Target, a clan AA aspartic protease from the TACK group of archaea (the sequence may be only one domain of it): MLKLKIRVCKESRCAEVLGIANSGFIGEEPEILLPQNIVRFVLGEEFSTILVERVLADGSKILMPKSVEVLDVYAVAEDRVVGPVQSHAYVSSGGLTLLNDKLLSGLRISIIDPGEGLWCFRDELGLKVRKGY
Starting binder, a nanobody of 122 residues: QVQLVESGGGLVQAGGSLRLSCAASGRTSSIFYMGWFRQAPGKERDIVAAIEIGVGSTYYADSVKGRFTISRDNAKNTVYLQMNSLKPEDTAVYYCNALVGGPGPYGWDMSWGQGTQVTVSS

A model of the two together, with the target as the first chain:
Amino acid sequence: MLKLKIRVCKESRCAEVLGIANSGFIGEEPEILLPQNIVRFVLGEEFSTILVERVLADGSKILMPKSVEVLDVYAVAEDRVVGPVQSHAYVSSGGLTLLNDKLLSGLRISIIDPGEGLWCFRDELGLKVRKGY
Amino acid sequence: QVQLVESGGGLVQAGGSLRLSCAASGRTSSIFYMGWFRQAPGKERDIVAAIEIGVGSTYYADSVKGRFTISRDNAKNTVYLQMNSLKPEDTAVYYCNALVGGPGPYGWDMSWGQGTQVTVSS
């Protein structure tokens, strides 16, 4: 499992969380699944959502709450910060943060070994190996 | 846990109306939305309509927009589906559902009622 330090912001309100990469979370635009308390802090207590149909792995359908507003998302490493990528947030009732494929691509994340949590930024291929959390 | 009890299904001629009810009990404070899915013979269970408990935002499948209306009575923890201008294609078992916080996918669990049959004859 690869976990990355992620900063999510709206204007001056920012929070940092650990995001799971390569979770099978995919979409047509950059998206992030965030805990509801994080979304409330960054977007406001009464943030607006729409309900969006998604298909789960077993083929069943679910409606998921998705933020109307976008967040600025950054990848935070020990020596650099990459971003922002604008992303809508899906709301989780739990503590999980998931990064979809388009968000990872926008943050220029290259996954080297997902089982060992090894990764780098795209411009570091062949030069640096980072370990996730 | 959340328990859901539907009522109001039945047989109706095309062009007619029915009103479904779904009462929730148990840990109702953990419900994010309530709604209905339906399953026709030989088909998968599909979303029909839903309403968020907090802000009251609604969702309707395209096939029912303008004909079906979802509403709620907060005091009774009950949602209603008013089904107007019914068509034979609306024939299905209608399941009340609730999205609740839990250990399921994305931190959500779905609670289901037992289903109520709606049959629309020509």

Residues are counted straight along each chain as shown, so the nanobody numbers are not Kabat or IMGT numbers. The structures and the outcomes below all came out of computation; nobody has checked any of these effects at the bench, so read every one as a model's prediction.

The site on the target is mostly strands, and it is greasy in the middle: Leu33, Leu51, Leu56, Ile62, Leu63, Met64 and Leu98, with Phe25, Pro65, Tyr90 and Val91 close by. Polar and charged groups are scattered around that: Thr49, Glu53, Arg54, Lys61, Ser92 and Ser93.

In the starting model, the binder's CDR1 put Phe32 on Pro65 and Tyr33 on Leu51 and Leu63. Tyr33 also hydrogen-bonded through its side chain to the backbone of Leu63. In CDR2, Glu52 bonded to Thr49 and Tyr59 to Glu53. Framework residue Asp46 formed a salt bridge with Lys61, next to Ile47 on Glu53 and Leu63. CDR3 supplied Leu99, Pro105, Tyr106, Trp108 and Met110, which lay against the greasy strands and the Ser92/Ser93 stretch.

The first step made two CDR3 substitutions together, Gly101→Phe and Met110→Leu. The sequence containing both was predicted to bind the target far more loosely than the starting design, so neither was kept. Gly101 had only come near the target's Ser93, while Met110 had rested on Ile62. The model gave no reliable placement for the new pair, so there are no new contacts to compare. A bulky Phe in place of the smallest residue may have crowded the loop, but the pairing means neither substitution can be blamed alone.

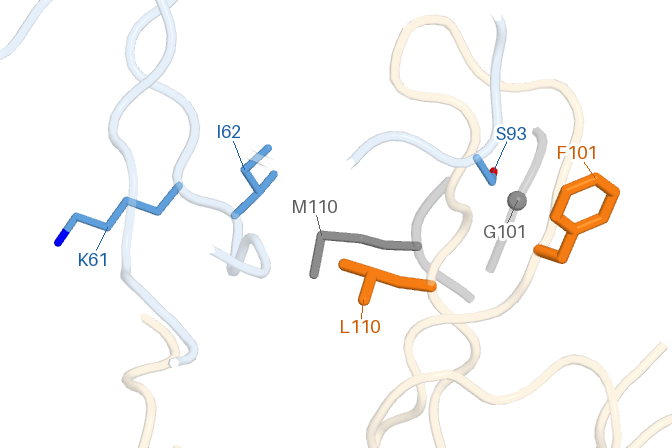
Gly101→Phe and Met110→Leu, old side chains in gray and new ones in orange, with the target's Lys61, Ile62 and Ser93 in blue. Only one of the repeated predictions is pictured each time, with dashes for its possible hydrogen bonds; the text counts only contacts that most of the models share.

Next came Tyr33→Ile in CDR1, again on the starting design. The Tyr33→Ile form of the binder was predicted to grip the target less tightly, and it was dropped. Tyr33 had packed on Leu51 and Leu63 and bonded to the backbone of Leu63. Ile is greasy too, but it has no hydroxyl, so the likely cost was that hydrogen bond. The pose was too uncertain to show what Ile touched instead.

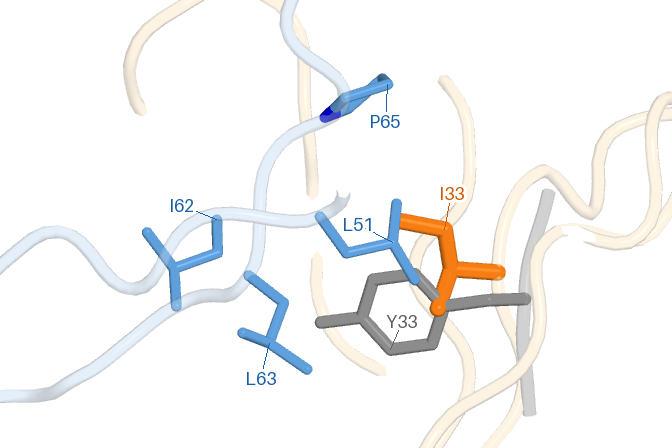
Tyr33→Ile, with the target's Leu51, Ile62, Leu63 and Pro65.

The third step was Tyr106→Glu in CDR3. Following Tyr106→Glu, the complex with the target was predicted to be far less stable, and the starting design stayed the best design so far. Tyr106 had sat among Leu33, Leu56, Met64 and Leu98, with its backbone bonded to Ser92. A negative charge is a poor match for such a greasy patch, which probably explains the drop, though Glu106 had no trustworthy pose.

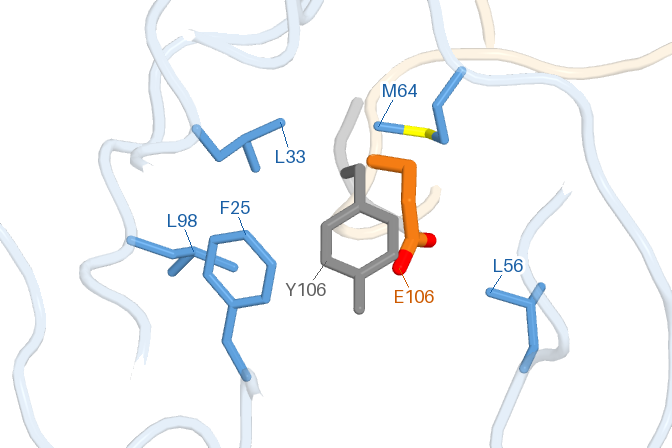
Tyr106→Glu, with the target's Phe25, Leu33, Leu56, Met64 and Leu98.

The same position was then given a different side chain, Tyr106→Trp. The sequence containing Tyr106→Trp was predicted to bind the target more tightly, and it became the best design so far. Trp106 still packed on Leu33, Met64 and Leu98, gave up Leu56, and added Phe25, Arg54 and Tyr90. Its backbone kept the bond to Ser92 and gained one with the backbone of Ser93. The larger aromatic surface probably filled this patch better.

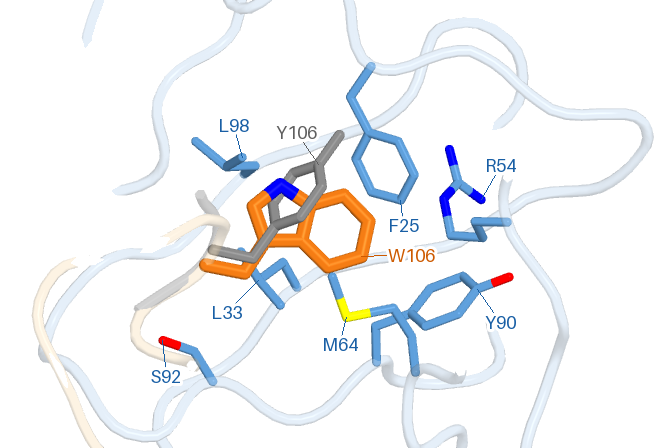
Tyr106→Trp, with the target's Phe25, Leu33, Arg54, Met64, Tyr90, Ser92 and Leu98.

With Trp106 in place, the fifth step was Tyr33→Asp in CDR1. The Tyr33→Asp form of the binder was predicted to grip the target far less tightly, so Tyr33 stayed. The original Tyr33 still packed on Leu51 and Leu63 and held its bond to Leu63's backbone. Asp is short and charged, and probably could not replace that greasy contact. No dependable pose was available to show where it went.

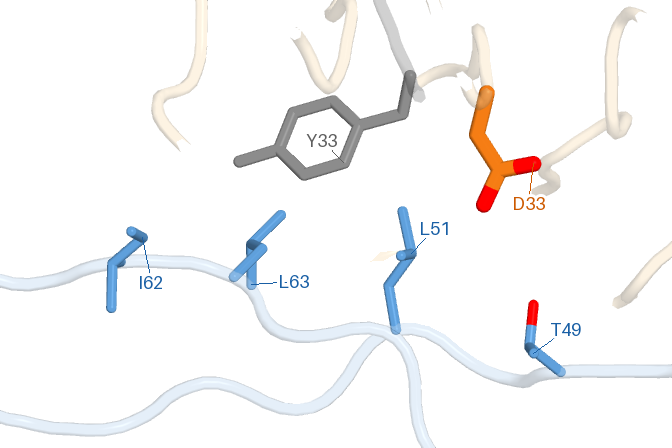
Tyr33→Asp, with the target's Thr49, Leu51, Ile62 and Leu63.

Step six paired Tyr59→Phe in CDR2 with Pro105→Tyr in CDR3. Following Tyr59→Phe and Pro105→Tyr, the complex with the target was predicted to be more stable, and both were carried forward. Phe59 kept the packing on Leu51 and Leu63 but lost Tyr59's bond to Glu53. Pro105, by now only close to Met64, gave way to a Tyr that packed on Leu56, Ile62 and Met64 and bonded to Arg54. The new contacts at 105 are a plausible source of the gain, but this step could not separate the two substitutions.

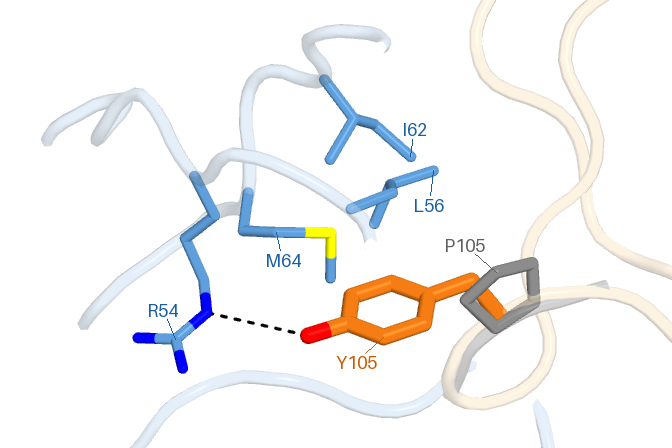
Pro105→Tyr, with the target's Arg54, Leu56, Ile62 and Met64.

Position 105 was then changed alone, Tyr105→Leu. The sequence containing Tyr105→Leu was predicted to bind the target more loosely, so Tyr105 stayed. Leu105 lost the bond to Arg54 and the packing on Leu56, Ile62 and Met64, and touched Leu98 instead. Leu is greasy but smaller and cannot hydrogen-bond through its side chain, which fits the decline. This says Tyr suits 105 better than Leu does; it doesn't measure Tyr against the original Pro.

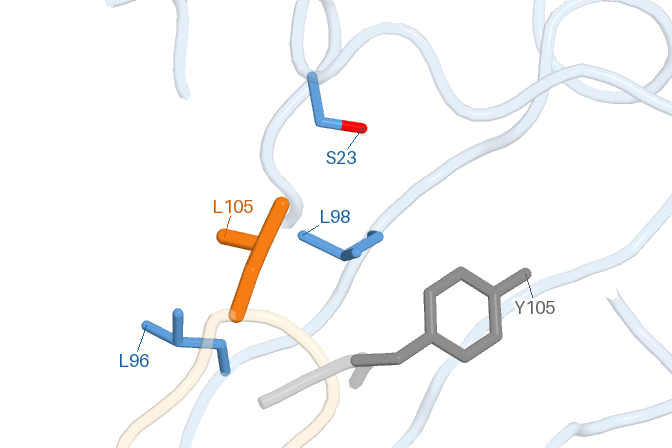
Tyr105→Leu, with the old binder laid onto the new pose and the target's Ser23, Leu96 and Leu98 drawn.

Step eight moved to CDR1 with Phe32→Trp. The Phe32→Trp form of the binder was predicted to grip the target more tightly, and it became the best design so far. Phe32 had packed only on Pro65. Trp32 kept that and also reached Gln36, Phe47 and Val91, so the likely benefit was simply a larger aromatic surface in contact.

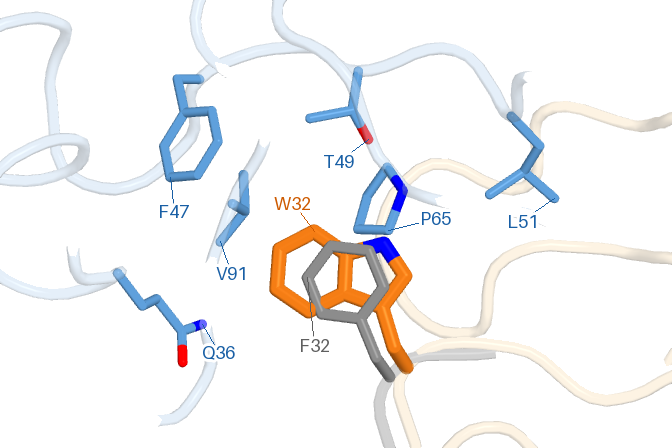
Phe32→Trp, with the target's Gln36, Phe47, Thr49, Leu51, Pro65 and Val91.

Tyr33→Phe came next, a change that removes just the hydroxyl. Following Tyr33→Phe, the complex with the target was predicted to be far less stable, and Tyr33 was retained. Phe33 still packed on Leu51 and Leu63, but the bond to Leu63's backbone was gone. So were Asp46's salt bridge with Lys61 and Ile47's packing on Glu53 and Lys61. Losing the hydroxyl's bond is the simplest explanation. The contacts do not explain why Phe fell further than Ile had in its own comparison.

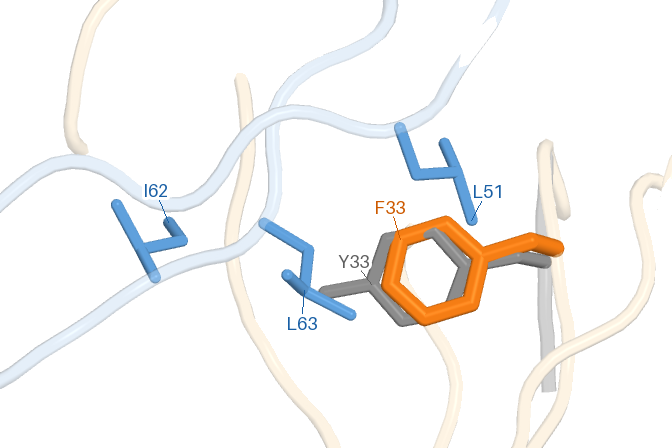
Tyr33→Phe, with the target's Leu51, Ile62 and Leu63.

The tenth step was Glu52→Phe in CDR2. The sequence containing Glu52→Phe was predicted to bind the target far more loosely, so Glu52 stayed. Glu52 had bonded to Thr49 and packed on Thr49 and Leu51. Phe52 kept the packing and added Ile50, but could not make the bond. Some greasy contacts appeared elsewhere, including Leu99 on Pro65, while Asp46's salt bridge with Lys61 and Ile47's contacts with Glu53 and Lys61 disappeared. The extra packing probably did not make up for the lost polar contacts.

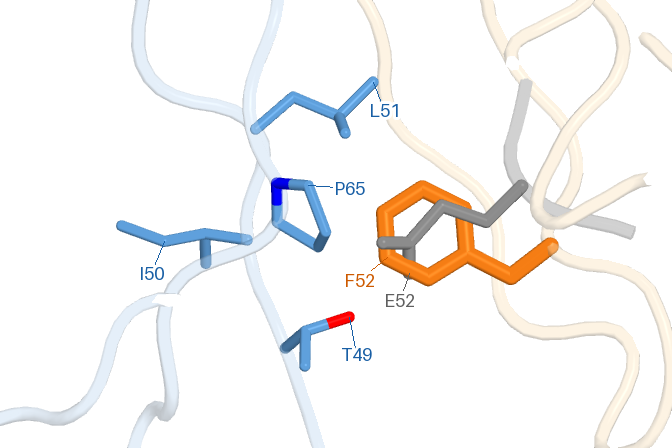
Glu52→Phe, with the target's Thr49, Ile50, Leu51 and Pro65.

Position 101 in CDR3 came up again, this time as Gly101→Pro alone. The Gly101→Pro form of the binder was predicted to grip the target more tightly, and Pro101 was carried forward. Gly101 had merely been near Ser93; Pro101 packed on it. Against that, Trp108 lost its contacts with Pro65 and Val91, so the contact list does not clearly account for the gain. Pro is stiffer than Gly, and a steadier loop is one possible reason.

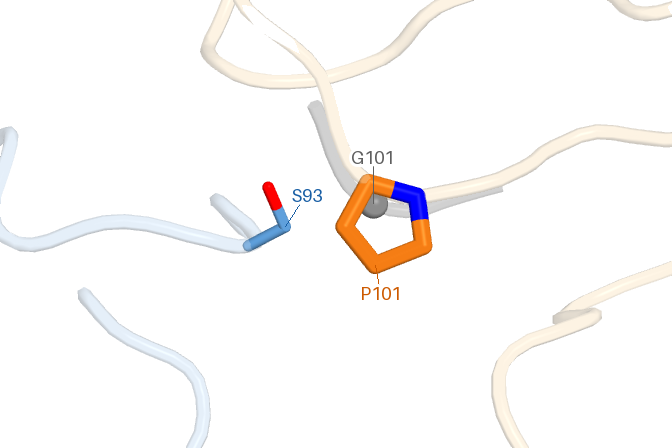
Gly101→Pro, with the target's Ser93.

Step twelve was Ala50→Val in CDR2. Following Ala50→Val, the complex with the target was predicted to be far less stable, and Ala50 was kept. Ala50 sat close to Leu51 and Leu63 without really packing on them. Val50 did pack on Leu63, and Trp108 regained Pro65, but Phe37 lost Lys61 and Ile47 lost both Glu53 and Lys61. The added bulk probably shifted the neighboring framework contacts.

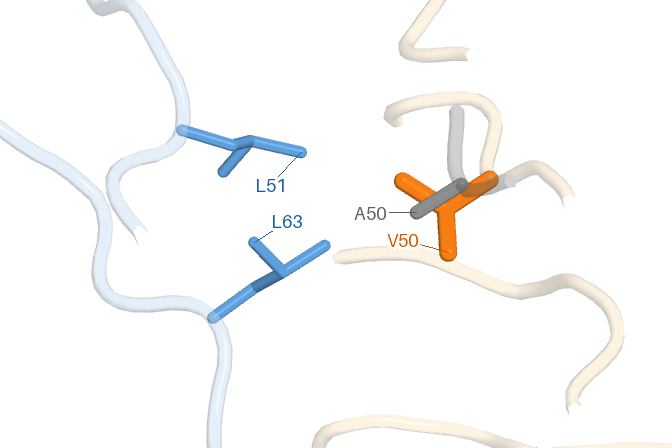
Ala50→Val, with the target's Leu51 and Leu63.

Trp108→Ser in CDR3 followed. The sequence containing Trp108→Ser was predicted to bind the target far more loosely, so Trp108 stayed. Trp108 had packed on Met64, Ser92 and Ser93, and its side chain had bonded to the backbone of Val91. Ser108 only came near Met64 and Ser93, and the backbone bond from Gly107 to Ser93 was lost as well. Tyr105 picked up packing on Arg54, but a small Ser probably left too much of the surface uncovered.

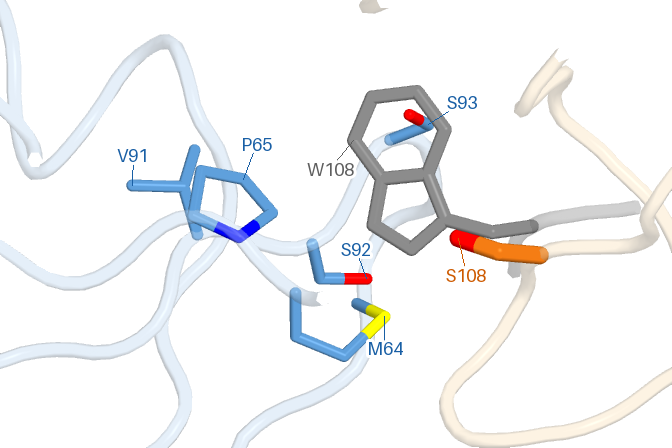
Trp108→Ser, with the target's Met64, Pro65, Val91, Ser92 and Ser93.

Step fourteen was Leu99→Lys, also in CDR3. The Leu99→Lys form of the binder was predicted to grip the target far less tightly, and Leu99 was kept. Leu99 had packed on Ile62 and Met64, whereas Lys99 came close to them and to Leu63 without settling on any. Ile47 gained Ile62 and Phe59 gained Glu53, but Phe37 lost Lys61 and Asp46 lost its salt bridge there. A positive charge was probably unwelcome among these greasy side chains.

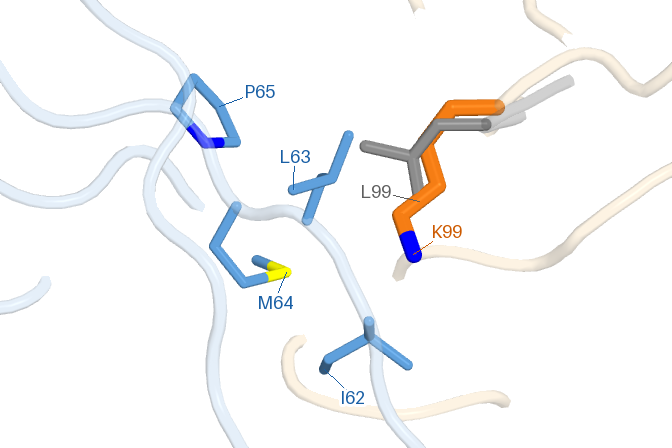
Leu99→Lys, with the target's Ile62, Leu63, Met64 and Pro65.

Tyr33→Glu returned to CDR1. Following Tyr33→Glu, the complex with the target was predicted to be far less stable, so Tyr33 stayed once more. Tyr33 was still packing on Leu51 and Leu63 and bonding to Leu63's backbone. Glu is longer than Asp but carries the same charge, which probably suits those leucines no better. Its pose was too unsure to read contacts from.

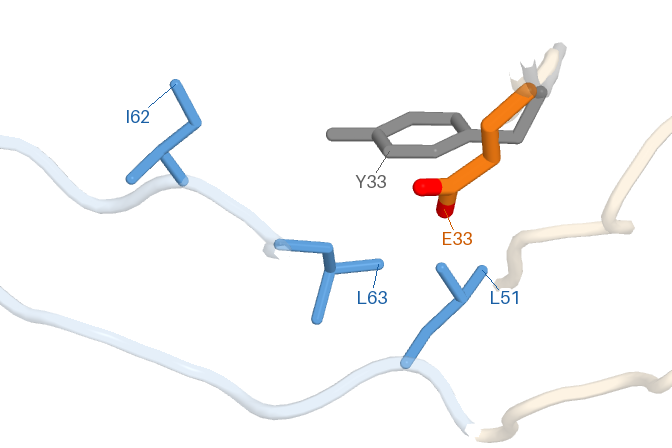
Tyr33→Glu, with the variant laid onto the earlier design's pose and the target's Leu51, Ile62 and Leu63 drawn.

Step sixteen combined Phe59→Tyr and Trp106→Tyr, putting the starting residues back at both positions. The sequence containing both was predicted to bind the target more loosely, and neither was kept. Tyr59 recovered its bond to Glu53 and still packed on Leu51 and Leu63. Tyr106 kept Leu33, Met64, Leu98 and the backbone bond to Ser92, but lost Phe25, Arg54 and Tyr90; Leu99 also lost Met64. The smaller aromatic at 106 is a likely contributor, in line with the earlier Tyr106→Trp step, though the pair leaves the role of 59 open.

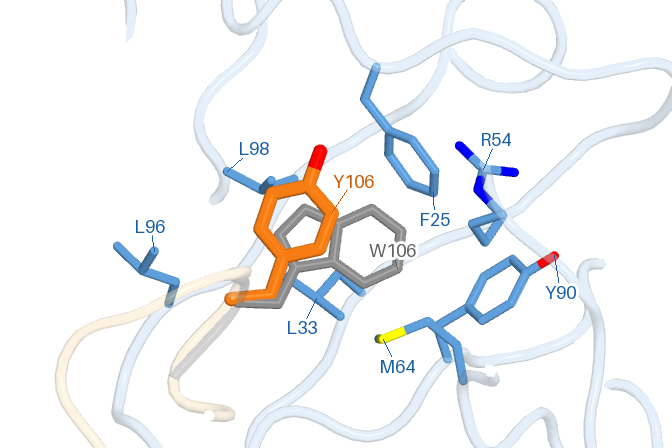
Trp106→Tyr, with the target's Phe25, Leu33, Arg54, Met64, Tyr90, Leu96 and Leu98.

That leaves the design from the Gly101→Pro step as the overall best. It carries Phe32→Trp, Tyr59→Phe, Gly101→Pro, Pro105→Tyr and Tyr106→Trp, and was predicted to bind far more tightly than the starting nanobody, with a confidently modelled interface.

Final binder: QVQLVESGGGLVQAGGSLRLSCAASGRTSSIWYMGWFRQAPGKERDIVAAIEIGVGSTFYADSVKGRFTISRDNAKNTVYLQMNSLKPEDTAVYYCNALVPGPGYWGWDMSWGQGTQVTVSS

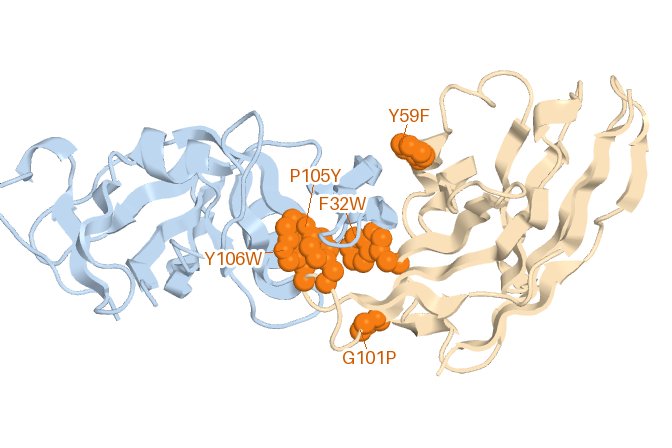
The whole final complex, target in pale blue and binder in pale orange, with the side chains that differ from the start as orange spheres.

So what does this target want from a binder? The predictions favor broad aromatics over its greasy strands: Trp at 106, across Phe25, Leu33, Met64, Tyr90 and Leu98, and Trp at 32, over Pro65 and its neighbors. Trp108 also looks worth keeping, at least over Ser. At 105, Tyr is favored over Leu, combining greasy contact with a bond to Arg54.

Position 33 is the strictest one tested. It seems to need both the ring of Tyr and its hydroxyl, since Ile, Phe, Asp and Glu were all predicted to be worse. Keep Glu52 for Thr49, and keep Leu99 greasy against Ile62 and Met64. Ala50 is best left small, as even Val was predicted to hurt. Pro is favored over Gly at 101, though the reason is unclear.

Two points stay open. Phe59 is in the best design, but it was never tested apart from changes at 105 or 106, so its preference over Tyr is unproven even within the model. Likewise, the failure of Phe101 with Leu110 doesn't say which of them did the harm. What to avoid is clearer: charges at 33, 99 or 106, and trading Glu52's or Tyr33's hydrogen bond for grease alone.